Biochemist: Which surface of the target, a tail assembly chaperone from Actinomycetes, does this nanobody cover?

Structural biologist: A largely hydrophobic patch across several helices, together with the acidic, glycine-rich tail at the C-terminus. All the structures and binding outcomes here are computed predictions, with no measurement behind them.

Biochemist: The target sequence is: MAILDFKTLLDEAEKAPAVELKGIKGESIKLRKFENLPGADFKAVLKYIDIIQDDKVSEAGKIDAMDKCLVAAADKKDALKLALEKLPMGARNKVFGVWMEDGEAGNS

The starting nanobody is: QVQLVESGGGLVRPGGSLRLSCAASGSDLILLAGGWYRQAPGKQRELVARIDLFGWTDYADSVKGRFTISRDNAKNAVYLQMNSLKPEDTAVYYCNALILLLKPRYYWGQGTQVTVSS

A model of the two together, with the target as the first chain:
Amino acid sequence: MAILDFKTLLDEAEKAPAVELKGIKGESIKLRKFENLPGADFKAVLKYIDIIQDDKVSEAGKIDAMDKCLVAAADKKDALKLALEKLPMGARNKVFGVWMEDGEAGNS
Amino acid sequence: QVQLVESGGGLVRPGGSLRLSCAASGSDLILLAGGWYRQAPGKQRELVARIDLFGWTDYADSVKGRFTISRDNAKNAVYLQMNSLKPEDTAVYYCNALILLLKPRYYWGQGTQVTVSS
């Protein structure tokens, strides 16, 4: 018989490796990896990825979807929203790239 | 189980063209990023071109203006159009793809030989 403790599962997810964005008013924001996102946030990320890939969506719409992916991944969502308002596009792209492309080896 | 299927390599004369293809097998997967690396005998593997989720590209200086990377999101495929090929482009070309199924994982293709020779 397998027994799973819900609080233990949540604690393990909280301690899981994440991308850390430091220096936001003396604090840091963690961007959770895909596999550690709560279900609603994971579904949101998938939705926004579809928008980014849609050729019919404007550049502004794709940028908005990029920001929403990051906010969905963040442990401190309101703080990230405010921080993103201050970042120029190149820096936002770098944050997104580091978060999105932090993957494991699938084959050798 | 994800597999990358590479094609399009071969022997071509200087000034010629080749198109490399790399497609991820499977359903319900998302190509997050893709790229091509190459390795010539006695040299380290080097990045040739990459394309991210937004379609933004990055190229090695040695191939800029001659090679074009593109992606087809419906087919989860990445393509490398190689024009104005030179003997120094001779190498084994490897597809590398970041694929989201349950979590993001990097996959390497088996490699395809490109030989530019008269």

I number both chains sequentially, without an antibody scheme. In the first round, what happens to predicted binding with L100V?

Structural biologist: It decreases sharply. The binder's L100, in CDR3, rests against target F34, and with valine the model cannot place the binder reliably. Valine is shorter and branches nearer the backbone, so it may not reach the ring. The starting design remains the running best.

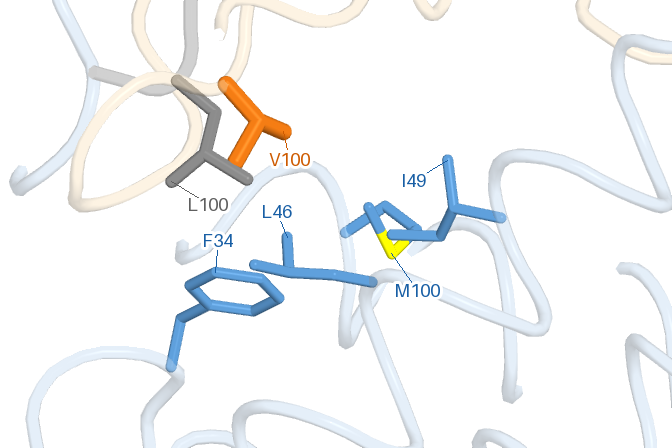
L100V near target F34, L46, I49 and M100, with the old side chain gray, the new one orange and target residues blue. Each close-up shows one of several predicted models, with close polar atoms joined by dashes; the text counts only contacts that most of the models share.

Biochemist: Is predicted binding diminished in the L32I/F54Y/P104G variant?

Structural biologist: Yes, greatly, and no dependable pose emerges. In the starting binder, CDR1's L32 meets target M100, CDR2's F54 lies among I52, K62, M66 and F96, and CDR3's P104 touches F34. Altered branching, a hydroxyl in a greasy pocket or a floppier loop could each be responsible.

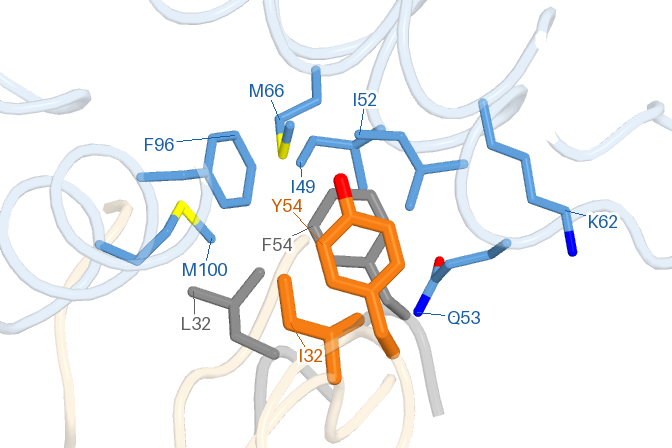
F54Y and L32I amid target I52, K62, M66, F96 and M100.

Biochemist: Does L32E leave predicted binding better or worse than the running best?

Structural biologist: Far worse, with the binder's position left uncertain. Leucine gives target M100 a nonpolar partner, whereas glutamate would bring a charge that is probably costly to bury there.

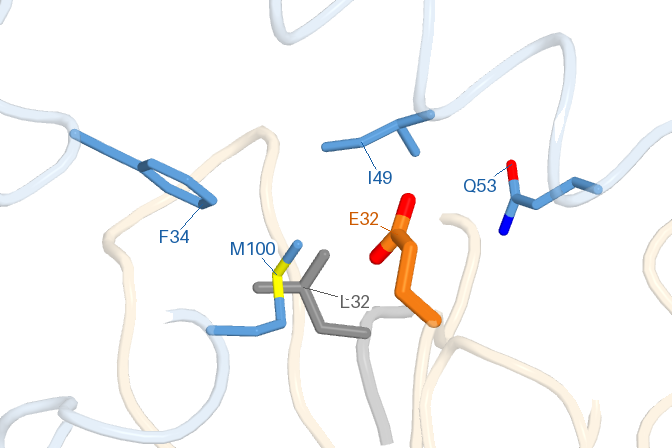
L32E laid onto the earlier pose, near target F34, I49 and M100.

Biochemist: In the model, does L98M tighten or loosen the complex?

Structural biologist: It loosens it. The binder's L98, in CDR3, lies against target E101, and the methionine variant has no well-defined docking. Both side chains are hydrophobic, so leucine's compact, branched shape may matter.

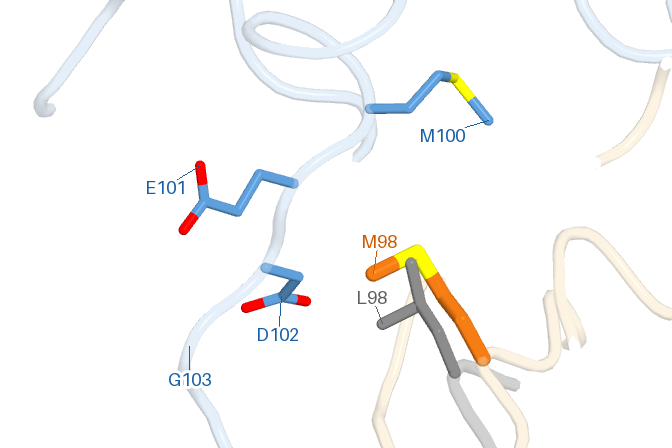
L98M beside target M100, E101, D102 and G103.

Biochemist: Does Y106I push predicted affinity up or down?

Structural biologist: Down, a long way. The binder's Y106, in CDR3, hydrogen-bonds to the backbone of target E101, covers G103, and pairs main chains with E104 and G106. Isoleucine has neither ring nor hydroxyl, which may be why the model finds no convincing complex.

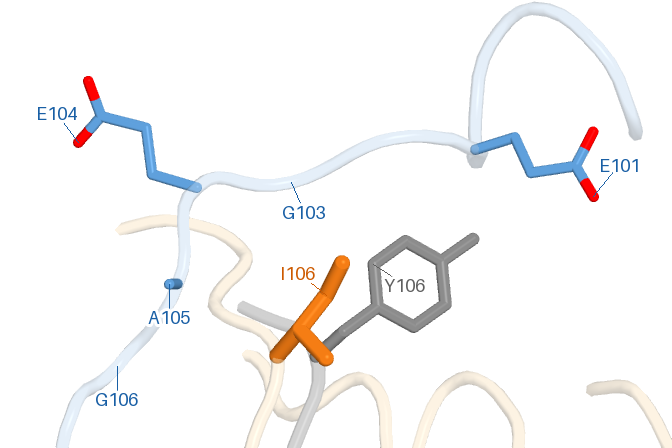
Y106I along target E101 and G103 to G106.

Biochemist: What happens to modelled binding with D58E/L98R/R105E?

Structural biologist: It falls steeply, and the pose becomes unreliable. CDR2's D58 has no stable contact to lose, but the binder's L98 touches target E101, and CDR3's R105 forms a salt bridge with target E104. Turning that positive charge negative beside an acidic tail is a plausible culprit, though this round cannot single it out.

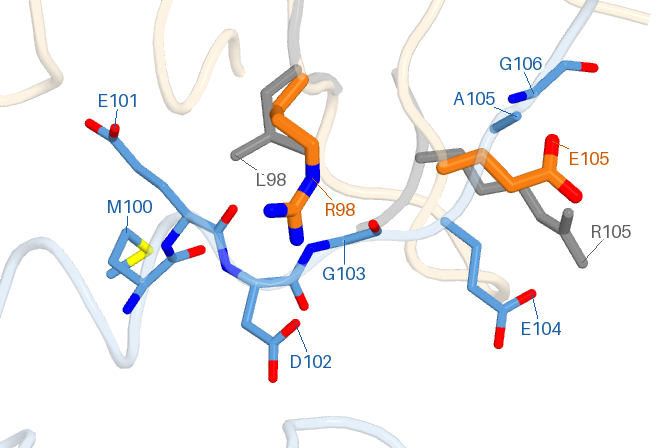
L98R and R105E laid onto the earlier pose, beside target M100 to G106.

Biochemist: Does D52F diminish predicted binding?

Structural biologist: Yes, severely. The binder's D52, in CDR2, only grazes target E101, yet with phenylalanine the model loses track of the binding mode. That faint contact explains little; perhaps a ring is too bulky here.

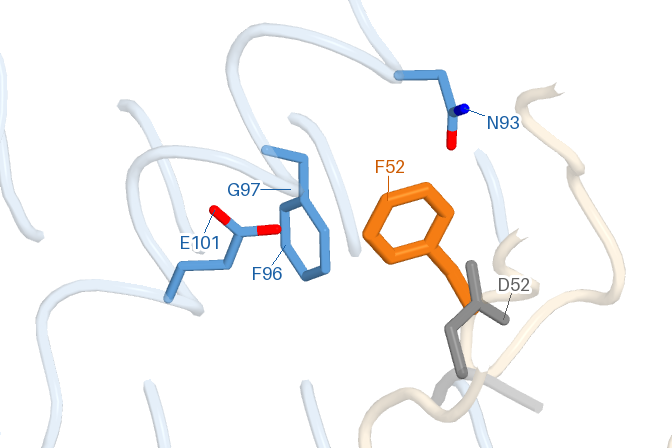
D52F near target N93, F96, G97 and E101.

Biochemist: Tell me whether Y107H leaves modelled binding better or worse.

Structural biologist: Neither; it looks about equal. The binder's Y107, ending CDR3, leans on target G106 and N107, while histidine keeps no consistent contact. Binder K103 loses its salt bridge to target E104 and R105 loses its hold on A105 and G106, but Y106 gains a hydrogen bond to E101. These contacts at the tail's tip seem dispensable. The change is not kept.

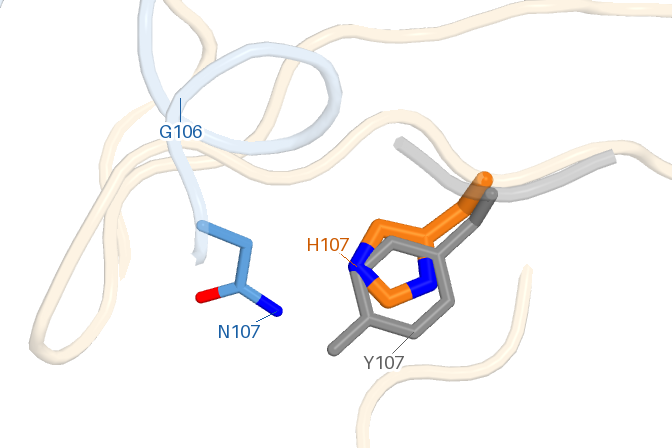
Y107H beside target G106 and N107.

Biochemist: Does P104R tighten or loosen the computed complex?

Structural biologist: It tightens it, and becomes the running best. The binder's proline touches target F34 and pairs main chains with E104. Arginine preserves both, adds a salt bridge and a backbone hydrogen bond to E35, and hydrogen-bonds to the backbones of W99, M100 and D102. A long, positive side chain probably suits the carbonyls exposed where that helix ends. Elsewhere, binder L31 gains a backbone hydrogen bond to target Q53, and R105 trades its bond to A105 for contact with E104.

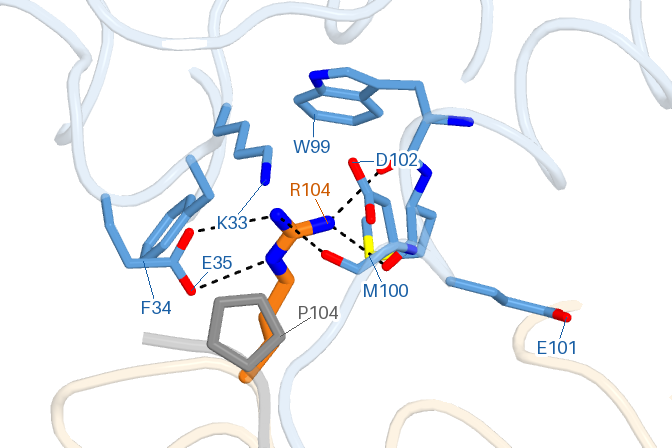
P104R among target F34, E35, W99, M100 and D102.

Biochemist: On that background, does F54K/L102M/Y106F move predicted affinity up or down?

Structural biologist: Far down, with no trustworthy pose. Lysine would put a charge into the hydrophobic pocket beside target K62, and phenylalanine lacks the hydroxyl that binder Y106 offers to the E101 backbone. CDR3's L102 merely brushes target E35, so it seems a less likely cause, but none is isolated.

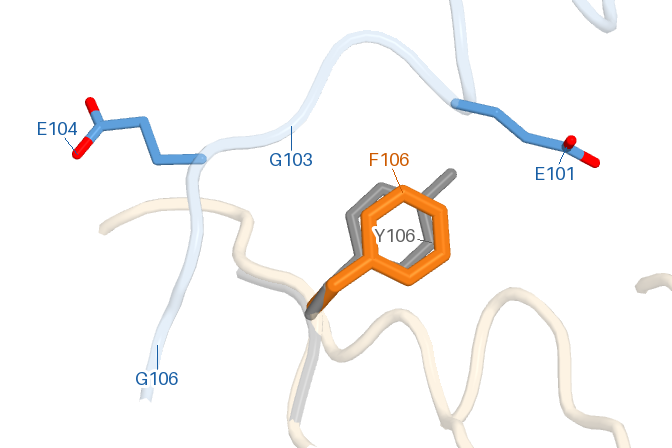
Y106F laid onto the earlier pose, near target E101, G103, E104 and G106.

Biochemist: What does I30Y/F54M/W56F do to predicted binding?

Structural biologist: Binding increases, and all three changes are carried forward. In CDR1, I30 touches only target I49, whereas tyrosine also reaches L46 and D50 and hydrogen-bonds to D50. The binder's M54 keeps phenylalanine's partners and adds I63, perhaps because a flexible chain follows the pocket better. CDR2's F56 covers target M89 and N93, as tryptophan does. The gain comes despite binder D52 sitting close to the like-charged E101, and K103 losing its salt bridge to E104. The credit belongs to the set.

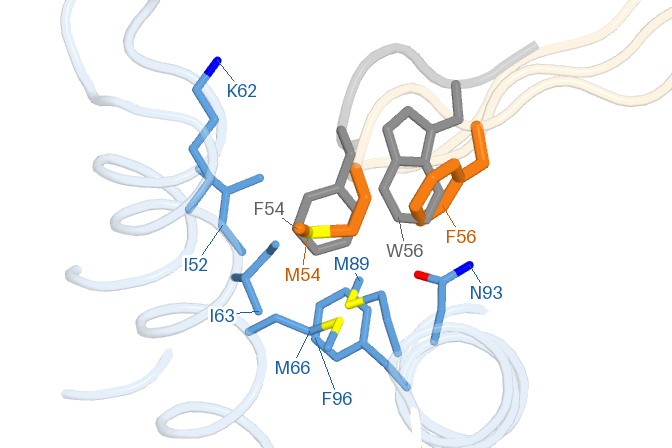
F54M and W56F against target I52, K62, I63, M66, M89, N93 and F96.

Biochemist: Is modelled binding diminished by Y106L?

Structural biologist: Yes, heavily. Leucine only skims target E104, A105 and G106, without tyrosine's hydrogen bonds, and binder K103 loses contact with target E35. As with isoleucine, an aliphatic side chain seems unable to hold the tail.

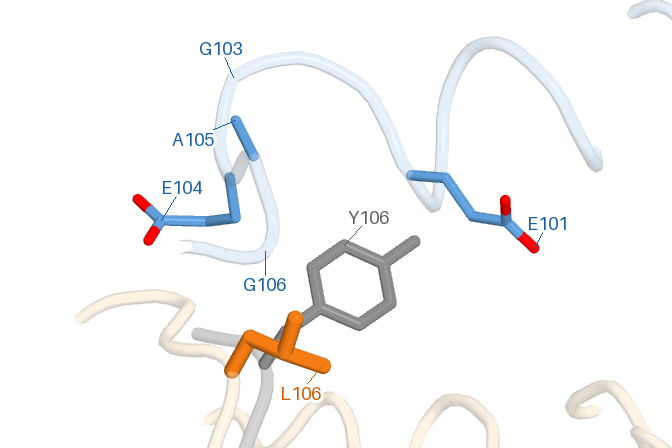
Y106L along target E101 and G103 to G106.

Biochemist: Is L31Y/K103H/R105N predicted to bind better or worse than the running best?

Structural biologist: Much worse, and its placement is unresolved. CDR1's L31 bonds through its backbone to target Q53, while in CDR3 K103 lies against E35 and R105 against E104 and G106. Removing positive charge beside these glutamates could hurt, but so could the bulkier tyrosine.

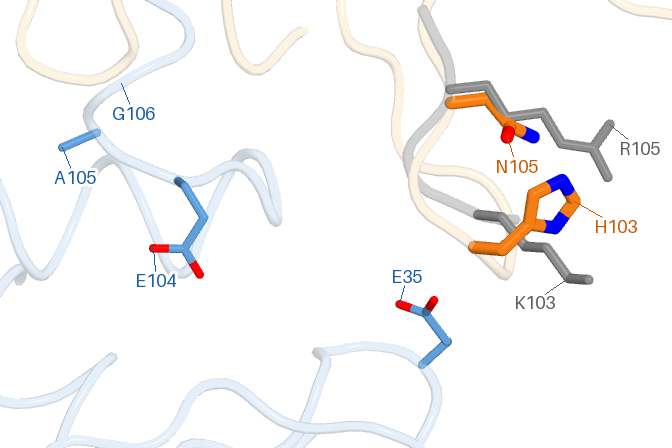
R105N and K103H near target E35, E104, A105 and G106.

Biochemist: In the model, does M54Y/L98T/R105H tighten or loosen the complex?

Structural biologist: It loosens it drastically, leaving no clear pose. The binder's M54 fills the hydrophobic pocket, L98 meets target E101, and R105 lies along the tail. Each replacement is more polar or less positive. Tyrosine at 54 again appears in a losing variant, but never alone, so its role is unproven.

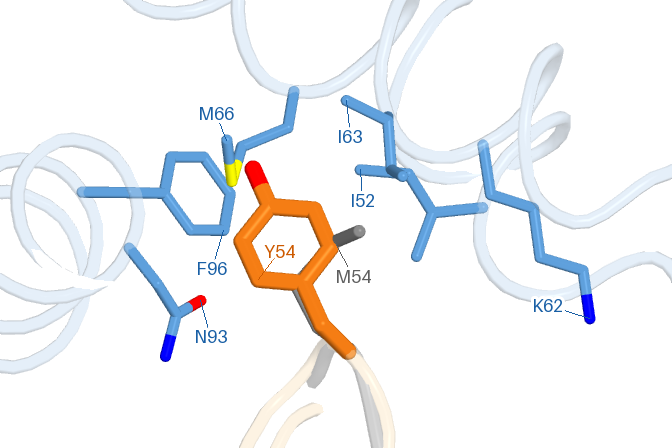
M54Y laid onto the earlier pose, among target I52, K62, I63, M66 and F96.

Biochemist: Which way does F56P push predicted affinity?

Structural biologist: Steeply down. Phenylalanine covers target M89 and N93, while proline makes no lasting contact, and binder M54 slips off target I52. Proline probably both removes a useful flat surface and distorts CDR2.

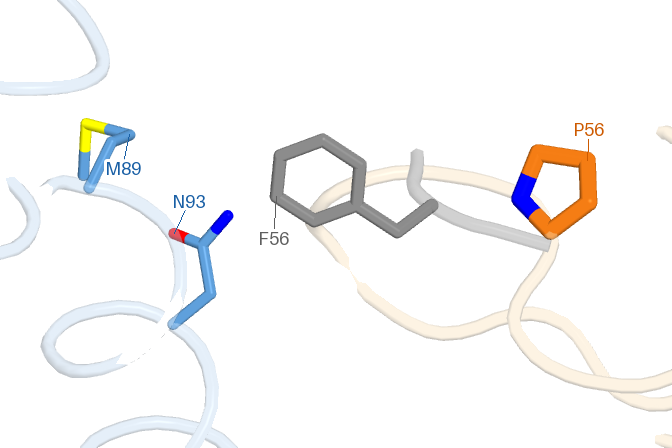
F56P beside target M89 and N93.

Biochemist: And what happens to computed binding with D28I?

Structural biologist: It increases, giving a new running best. Neither aspartate nor isoleucine at this CDR1 position steadily touches the target. Nearby, binder Y30 exchanges its close contact with target L46 for a hydrogen bond to that residue's backbone, and L32 loses a contact with I49. The contacts don't clearly explain the gain; the loop may settle differently.

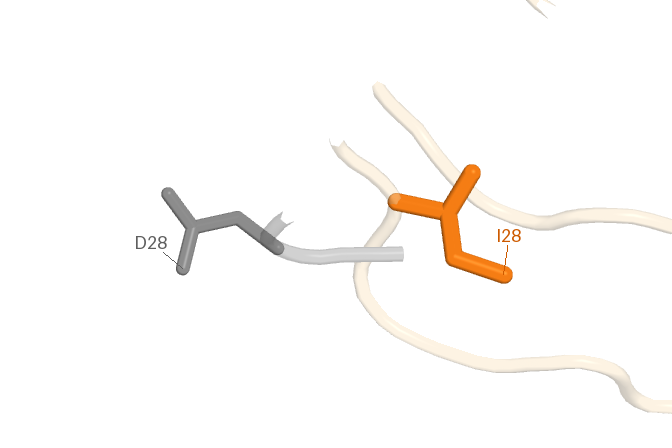
D28I with the old binder laid onto the new pose, and no target residue close enough to draw.

Biochemist: Does L32N diminish predicted binding?

Structural biologist: Yes, greatly, and the model cannot settle on a complex. Asparagine is roughly leucine's size and uncharged, so, taken with glutamate, it suggests that polarity itself is unwelcome against target M100.

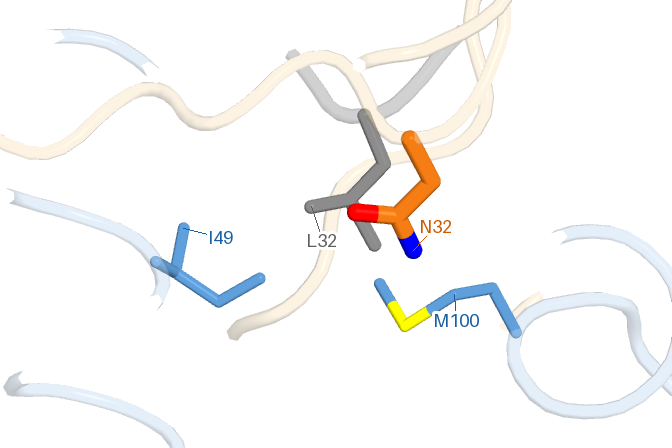
L32N near target I49 and M100.

Biochemist: Does D52S leave predicted binding better or worse?

Structural biologist: Neither; it is about level, and the change is not kept. The binder's D52 now hydrogen-bonds to target N93 but sits near the negative E101. Serine has only a glancing contact with E101, so the lost bond and the relieved repulsion may cancel.

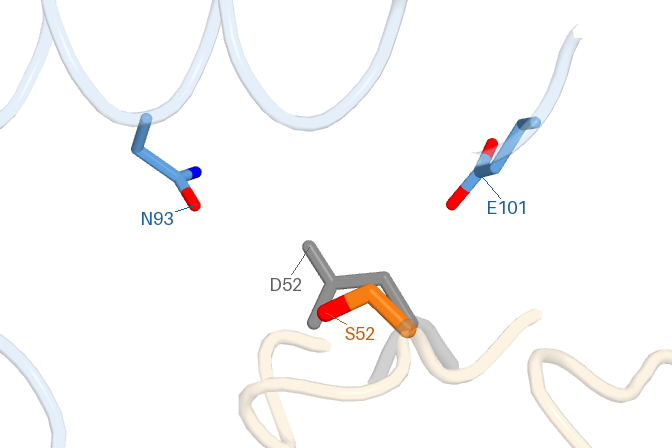
D52S beside target N93 and E101.

Biochemist: Which design is best overall?

Structural biologist: The one carrying D28I/I30Y/F54M/W56F/P104R. It is predicted to bind far better than the start, and its modelled interface is confident.

Its sequence is: QVQLVESGGGLVRPGGSLRLSCAASGSILYLLAGGWYRQAPGKQRELVARIDLMGFTDYADSVKGRFTISRDNAKNAVYLQMNSLKPEDTAVYYCNALILLLKRRYYWGQGTQVTVSS

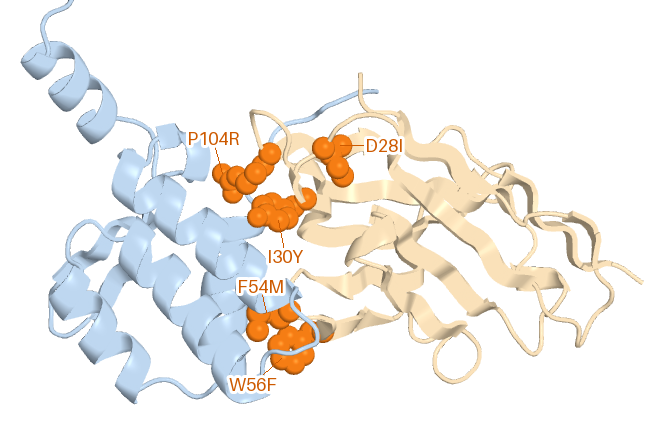
The final complex, with the target pale blue, the binder pale orange and side chains that differ from the start as orange spheres.

Biochemist: So what does this target want from a binder?

Structural biologist: On the helices, the predictions favor well-fitted nonpolar side chains: leucine at binder positions 32 and 100, against target M100 and F34, methionine or phenylalanine in the pocket at 54, and an aromatic ring at 56. Binder L53 contacts this patch too, though it is never varied. At the edge, tyrosine at 30 bonds to target D50, as part of a favorable set, and isoleucine at 28 helps, apparently indirectly.

Toward the acidic tail, they favor arginine at binder position 104, linking target E35 to the helix end, tyrosine at 106 for its ring and hydrogen bonds, and leucine at 98. Binder R50 pairs with target E101, and keeping K103 and R105 looks prudent, although they change only in combinations. Histidine at 107 and serine at 52 are tolerated.

They disfavor polar residues at binder position 32, a bulky ring at 52, proline at 56, methionine at 98, a shorter side chain at 100, and aliphatic replacements for Y106.